# Substitutions in a nanobody designed against a LytR/CpsA/Psr C-terminal domain

The target is a LytR/CpsA/Psr regulator C-terminal domain-containing protein from Pseudonocardiales, possibly one domain of it.

Target sequence: MAAPAPAPSGGGNGGSAARAGGGGTSVTQVPLRVYNNSTISGLATRAADDFRRAGWPIDEIGNYPHGIIPTTTVYYRPGTDEEAPAKALAERFGMRANPRFEGLQHATPGIIVIVTSDYGR

Starting nanobody (VHH) sequence: QVQLVESGGGLVQAGGSLRLSCAASGFTKPVWRMEWYRQAPGKEREGVAGIMGDGHGTRYADSVKGRFTISRDNAKNTVYLQMNSLKPEDTAVYYCNVAFIVGADGVDDYWGQGTQVTVSA

Here is the predicted structure of the unmutated complex.
Amino acid sequence: MAAPAPAPSGGGNGGSAARAGGGGTSVTQVPLRVYNNSTISGLATRAADDFRRAGWPIDEIGNYPHGIIPTTTVYYRPGTDEEAPAKALAERFGMRANPRFEGLQHATPGIIVIVTSDYGR
Amino acid sequence: QVQLVESGGGLVQAGGSLRLSCAASGFTKPVWRMEWYRQAPGKEREGVAGIMGDGHGTRYADSVKGRFTISRDNAKNTVYLQMNSLKPEDTAVYYCNVAFIVGADGVDDYWGQGTQVTVSA
Repeated sequence: MAAPAPAPSGGGNGGSAARAGGGGTSVTQVPLRVYNNSTISGLATRAADDFRRAGWPIDEIGNYPHGIIPTTTVYYRPGTDEEAPAKALAERFGMRANPRFEGLQHATPGIIVIVTSDYGR
Repeated sequence: QVQLVESGGGLVQAGGSLRLSCAASGFTKPVWRMEWYRQAPGKEREGVAGIMGDGHGTRYADSVKGRFTISRDNAKNTVYLQMNSLKPEDTAVYYCNVAFIVGADGVDDYWGQGTQVTVSA
């Protein structure tokens, strides 16, 4: 599916794009790929469990071994149906939301969360 | 088995310099990441600097940027922290951390015993 405007109605992985300040249950149908870029073993699994309990489907859990990511960040493709859900997730869990950087440009569509040692404080 | 030996700490006047070393041994696979942490009395342990196992990619805490430099010698599995323009606020026990990727979300890491750095006014 081409990435339509944010807040698509119906279909696919479900829900609408997140509403600002709303806590975002309408966007929890967008699946997440969660990657660990910290030295804390199992951090991505723990974060994914937290996200799953909040209603977010988890597509993949793994390590992001490239570089040192300074702050836990939710990455999205700007101007796509990923942007609003990514920002809602970030607000819900106190994380940063940024457009994908160059190293993620070739990854398939979807929301990517890279967790670092600051996750969960 | 795996051993981390930190050295180079001590007492120094403000404005002075110290070079910390962390020699790592007992590894059978390449190190993924090496980092320095510090803990001042009454404070939580904080990350100071990190370097990727291949020597590319470094990260510094804002409080030490421009003053501290992390480096490594891959042949000796040794990481260094060059600390210049030291301030009393840099007084802490400094710890070396060495990490390896294991599995999809697993990280094995090892800590040194710490070396005291004291910066007098």

Numbering is sequential along each chain and follows no antibody scheme. All structures and outcomes here are model predictions, untested by experiment.

The site spans target Asn36 to Thr45, running from a strand through a loop into a helix, and a strand and loop from Ile61 to Pro70. The binder's CDR3 reaches both segments, CDR1 contacts target Asn37, Ser38, Pro65 and Ile68, and CDR2 lies against Gly67 and Ile68. Each variant is built on and compared with the working design, the best one so far.

## G50S/D105G

For G50S/D105G, the predicted binding verdict is strongly unfavorable. Binder Gly50, in CDR2, only grazes target Ile68. Binder Asp105, in CDR3, hydrogen-bonds to target Asn36, Thr45 and the backbone of Gly42, Ala44 and Thr45, and also rests against Ile61. The variant has no reliable pose. Removing the carboxylate is a plausible cause, although the two substitutions are not separated.

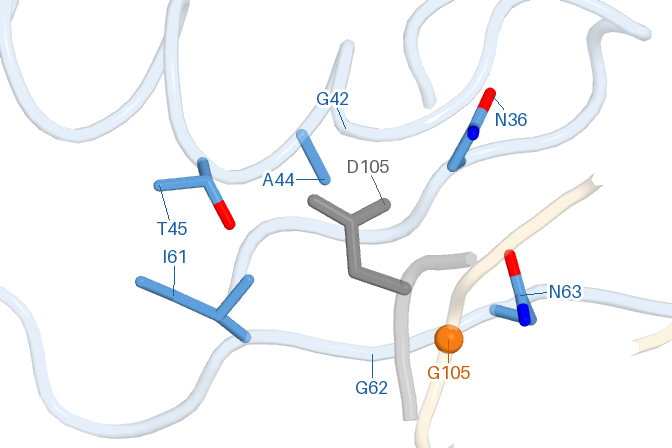
D105G overlaid on the earlier pose, with the old side chain gray, the new residue orange and target residues, including Asn36, Gly42 and Thr45, blue. Throughout, dashed lines are the polar contacts of just the one model drawn; only those that persist from model to model count as bonds in the text.

## G103N/D105G

If the binder takes on G103N/D105G, its engagement with the target will likely be severely impaired. Binder Gly103, in CDR3, bonds to target Asn63 through its backbone, which asparagine could in principle still do. No dependable complex emerges, and the recurring removal of Asp105 is the likelier reason.

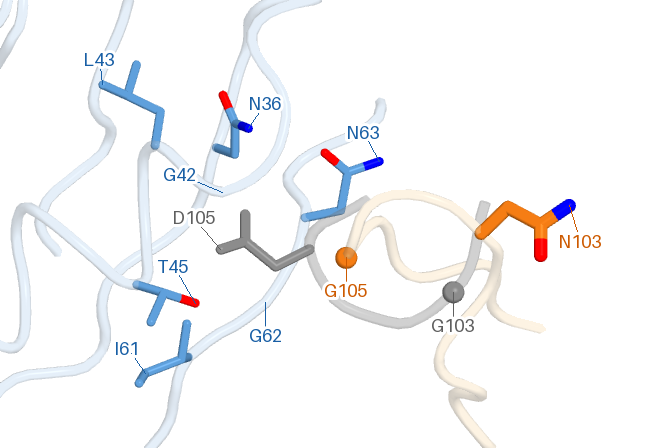
D105G and G103N near target Asn36, Thr45 and Asn63.

## M52F/V107L

The computed binding call for M52F/V107L is a loss. Binder Met52, in CDR2, lies against target Gly67 and Ile68. Binder Val107, in CDR3, touches target Thr39 and Ser41 and bonds to Ser41 through its backbone. A rigid ring or a longer branched side chain may fit these loops poorly, but the pose is too uncertain to show which matters.

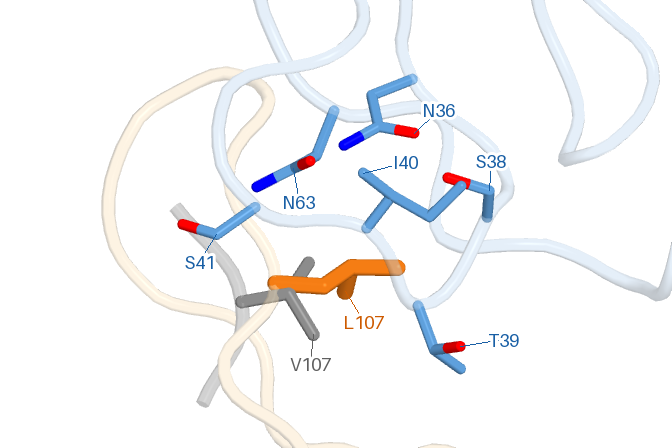
V107L overlaid on the earlier pose, near target Thr39 and Ser41.

## D105Y

D105Y is likely a major setback, and here binder position 105 changes alone. Aspartate bonds to the target backbone where the helix begins, a place where exposed NH groups and the helix dipole generally favor a small anion. Tyrosine is bulky and neutral and presumably cannot cap the helix this way. The model finds no convincing placement.

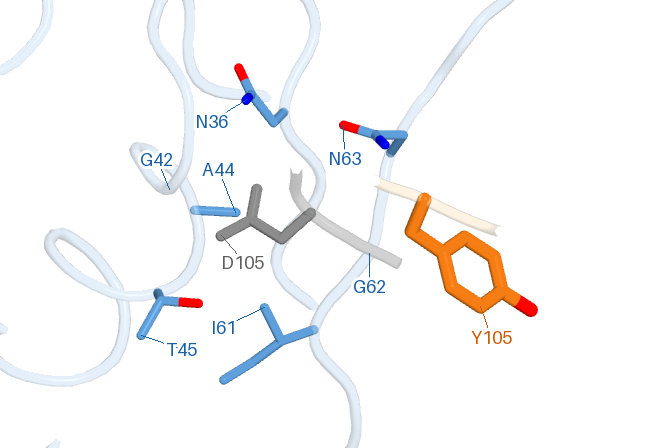
D105Y overlaid on the earlier pose, near target Asn36, Ala44 and Thr45.

## G103R/G106A

The G103R/G106A variant is predicted to bind more tightly than the working design. Binder Arg103 keeps the backbone bond to target Asn63, and Ala106, like the glycine before it, only brushes target Ser41 and Asn63. Nearby, binder Asp105 gains a backbone bond to Asn63, while Ala104 loses its bonds to that residue and Val107 stops packing against Ser41.

Neither new side chain adds a clear contact. Replacing glycines may restrain CDR3 in a useful shape, but the contacts do not settle this. Both substitutions carry forward.

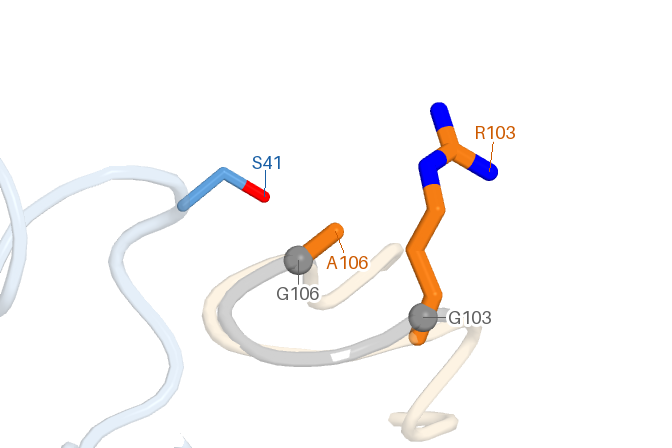
G106A and G103R, with target Ser41.

## G50Q/I101Q

Versus the working design, G50Q/I101Q is probably a much weaker binder, and its pose is unresolved. Binder Ile101, in CDR3, makes a nonpolar contact with the ring of target Pro65, which glutamine would be expected to serve less well. Gln50 also brings a polar group toward target Ile68, so either substitution could contribute.

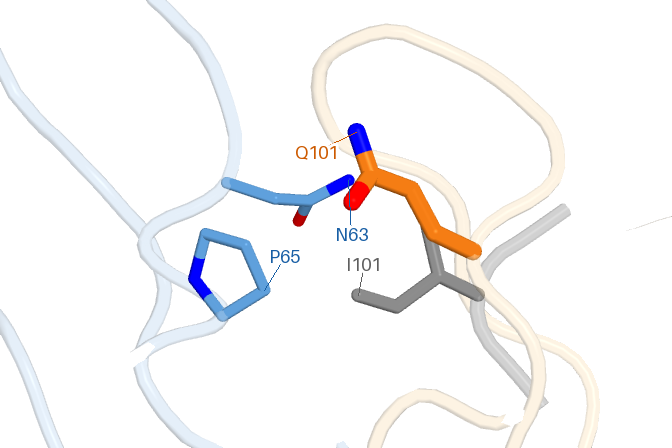
I101Q near target Asn63 and Pro65.

## D105S

For D105S, the modelled verdict is strongly unfavorable. In the working design, binder Asp105 bonds to the backbone of target Leu43 as well as Ala44 and Thr45. Serine is small and polar, yet gives no trustworthy pose. Its short, neutral side chain probably cannot replace a carboxylate that accepts several hydrogen bonds, so bulk alone is unlikely to explain the tyrosine result.

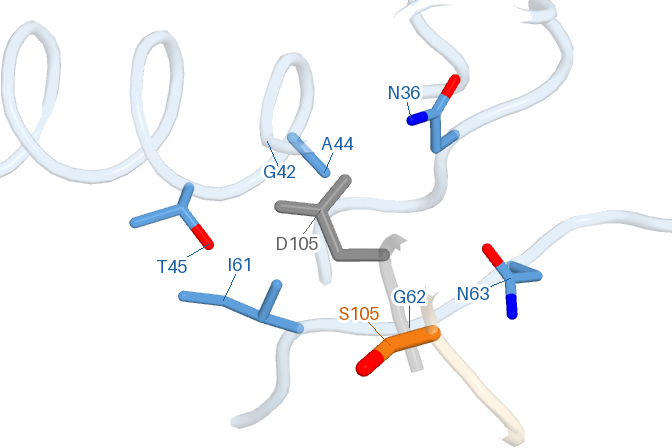
D105S overlaid on the earlier pose, near target Asn36, Ala44 and Thr45.

## I101E

If the binder takes on I101E, its engagement will likely be greatly impaired. This single substitution replaces the hydrocarbon against target Pro65 with a charged group, and the complex is no longer well defined. Glutamate probably pays to shed water there without finding a partner, which suggests that the position needs a nonpolar side chain.

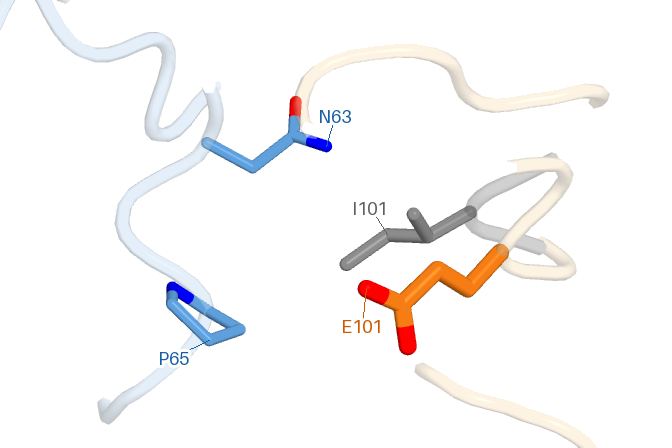
I101E overlaid on the earlier pose, near target Asn63 and Pro65.

## I101L/D105N

The predicted call for I101L/D105N is a large loss, with no reliable pose. Leucine stays nonpolar but changes the branching beside target Pro65. Asparagine keeps the shape of binder Asp105 but removes the charge and swaps an acceptor oxygen for a donor, a poor match for backbone NH groups. That could be enough to explain the result, leaving leucine's own effect unknown.

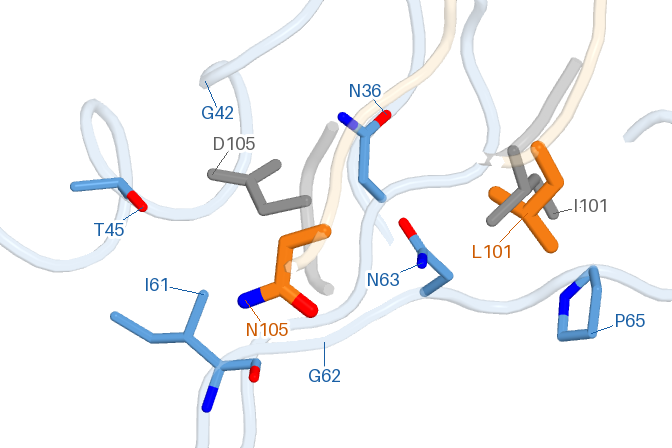
D105N and I101L overlaid on the earlier pose, near target Asn36, Thr45 and Pro65.

## G50I

G50I is likely an improvement. Where binder Gly50 hardly reaches target Ile68, isoleucine packs against it, and binder Arg33, in CDR1, gives up its own contact with Ile68. The new side chain appears to fill a gap and provide a better hydrophobic partner. Serine and glutamine were tried here only alongside other substitutions, so they offer no clean comparison. Ile50 joins the working design.

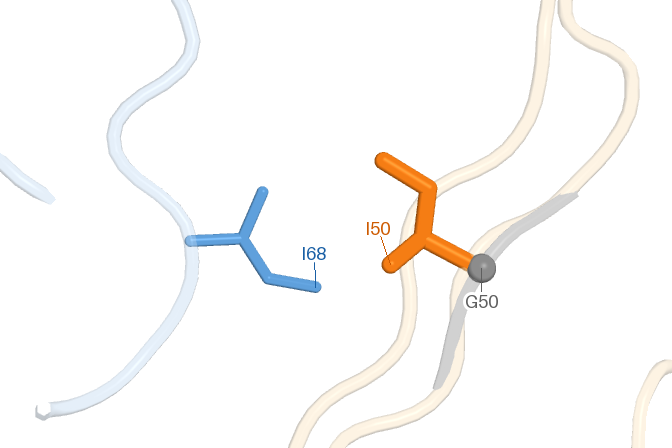
G50I beside target Ile68, with the earlier binder overlaid on the new pose.

## D105N/V107Q

The D105N/V107Q variant is predicted to bind far less tightly than the working design. It again neutralizes the binder's carboxylate at the target helix, and it replaces the compact valine against target Thr39 with a longer polar residue. No credible pose results, and the cost cannot be divided between the two.

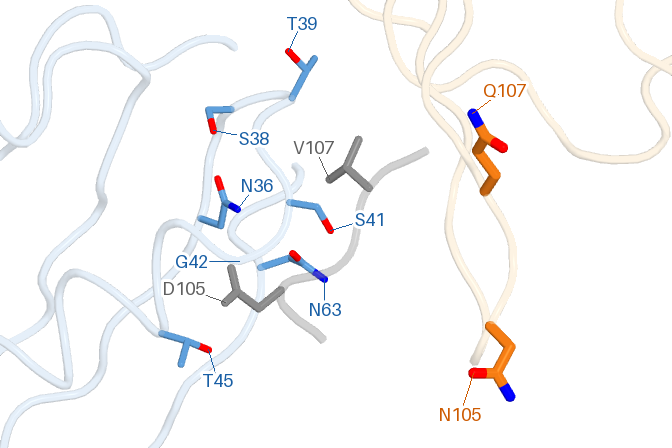
D105N and V107Q overlaid on the earlier pose, near target Thr39, Ser41 and Thr45.

## R103G

Versus the working design, R103G is probably the stronger binder. Restoring glycine preserves the backbone bond from binder position 103 to target Asn63, and binder Arg33 gains a contact with target Thr39. The arginine side chain at 103 thus appears dispensable. Ala106 may account for the earlier paired gain, although Ile50 has since changed the background. Gly103 carries forward with Ile50 and Ala106.

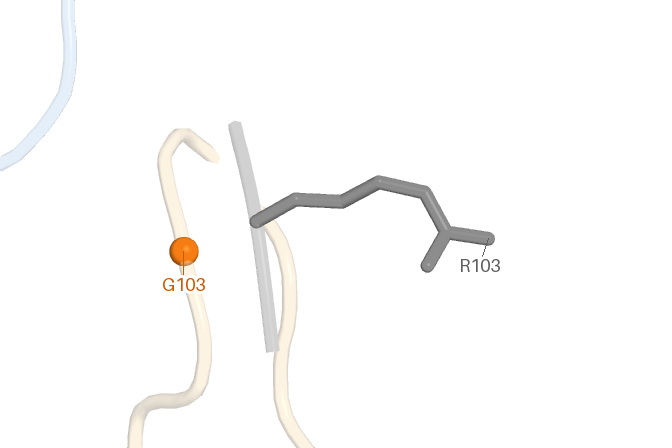
R103G, with no target residue close enough to be drawn.

## A104D/D105G

For A104D/D105G, the computed verdict is strongly unfavorable. The pair effectively moves the binder's aspartate one position earlier, to where Ala104 only skims target Ile61 and Asn63. The binder can no longer be placed with confidence, suggesting that a nearby negative charge cannot substitute for one precisely positioned at the helix.

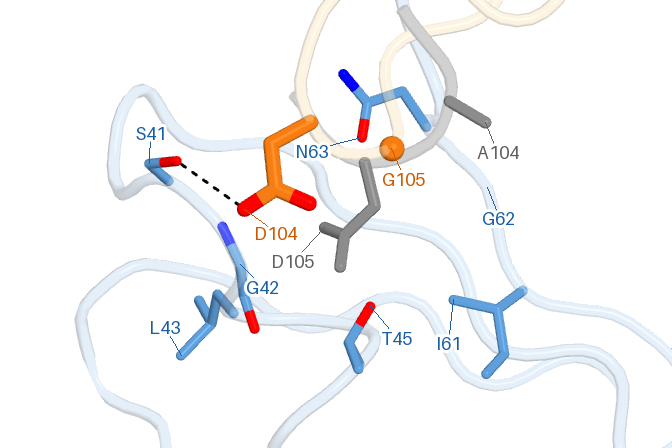
D105G and A104D near target Gly42, Thr45 and Asn63.

## D54F/D105N

If the binder takes on D54F/D105N, its engagement will likely be severely impaired. Binder Asp54, in CDR2, has no persistent target contact, whereas Asp105 holds an extensive hydrogen-bond network. The pose is unresolved, as in both earlier variants containing Asn105, which points toward that shared substitution without clearing Phe54.

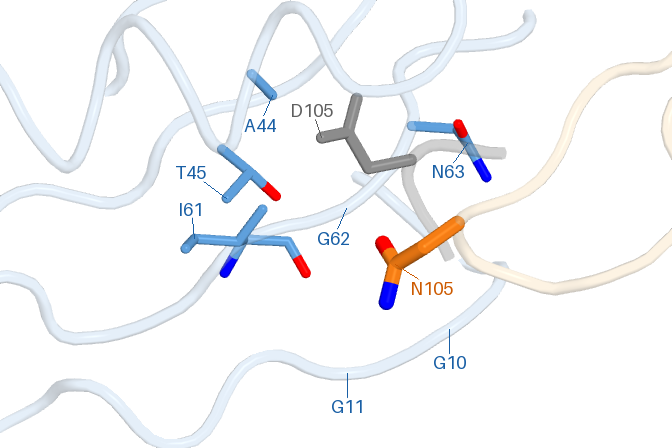
D105N overlaid on the earlier pose, near target Ala44, Thr45 and Asn63.

## M52T/D105I

The modelled call for M52T/D105I is a large loss, again without a dependable pose. Threonine shortens the binder's reach toward target Gly67 and Ile68, and isoleucine has no side-chain group to hydrogen-bond with target Asn36 or the helix. The latter change may dominate, so little can be concluded about threonine.

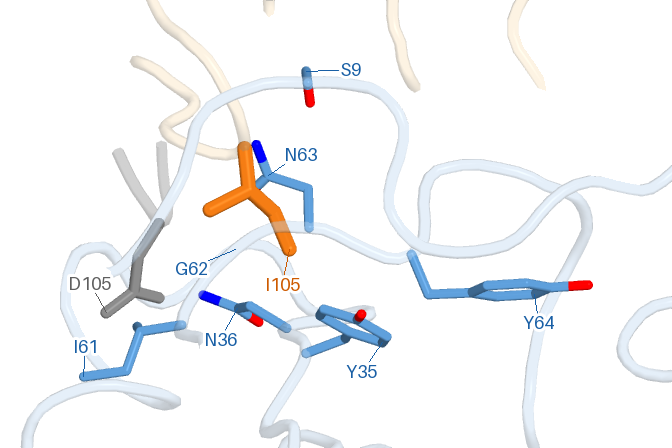
D105I overlaid on the earlier pose, near target Asn36, Ile61 and Asn63.

## M52Q/D109N

M52Q/D109N is likely an improvement. Binder Gln52 keeps methionine's packing against target Gly67 and Ile68 and adds hydrogen bonds to the backbone of Pro65 and Gly67. In CDR3, binder Asp109 scarcely contacts target Thr39, whereas Asn109 bonds to its backbone. Binder Arg33 also gains bonds to target Asn37 and the Gly67 backbone, while binder Trp32 loses its packing against Asn37.

Both new amides resemble the residues they replace in size but can donate hydrogen bonds, which probably suits the exposed backbone of these loops. Their separate contributions are unknown, and both are kept.

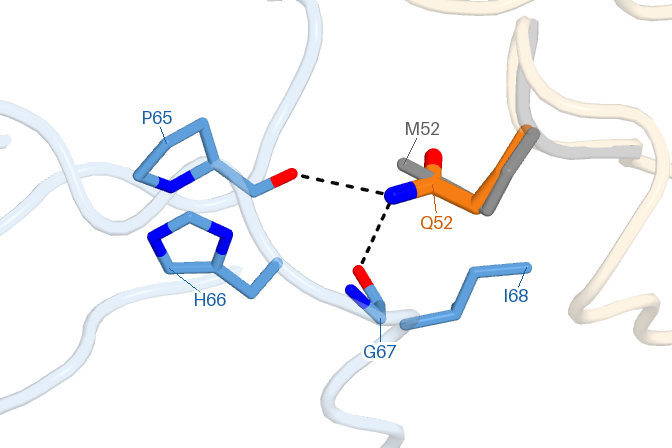
M52Q beside target Pro65, His66, Gly67 and Ile68.

## The resulting design

The best design overall carries G50I/M52Q/G106A/D109N. It is predicted to bind far better than the starting nanobody, and its interface is modelled with confidence.

Final sequence: QVQLVESGGGLVQAGGSLRLSCAASGFTKPVWRMEWYRQAPGKEREGVAIIQGDGHGTRYADSVKGRFTISRDNAKNTVYLQMNSLKPEDTAVYYCNVAFIVGADAVDNYWGQGTQVTVSA

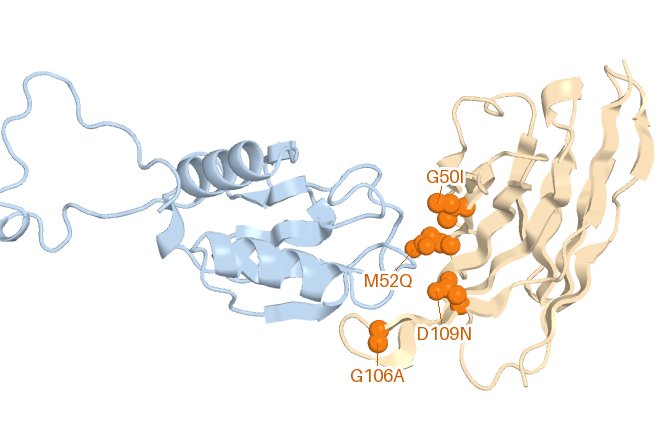
The whole final complex, with the target pale blue, the binder pale orange and side chains that differ from the start as orange spheres.

## What this target wants from a binder

The predictions favor, above all, aspartate at binder position 105, bonding to target Asn36 and the start of the Leu43 to Thr45 helix. Every variant lacking it fares far worse. They also favor nonpolar side chains against nonpolar ones: binder Ile101 on target Pro65 and binder Ile50 on target Ile68.

Along the target loops, the favored combination is binder Gln52 and Asn109, neutral amides that reach the backbone. In CDR3, glycine is preferred to arginine at 103, alanine is retained at 106, and Val107 lies against target Thr39 and Ser41. Binder Trp32, Arg33, Arg59 and Ala99 complete the interface but were never varied.

The predictions argue against replacing or shifting Asp105 and against glutamate at 101. With less certainty about the individual causes, they also disfavor pairing the bulkier Phe52 and Leu107.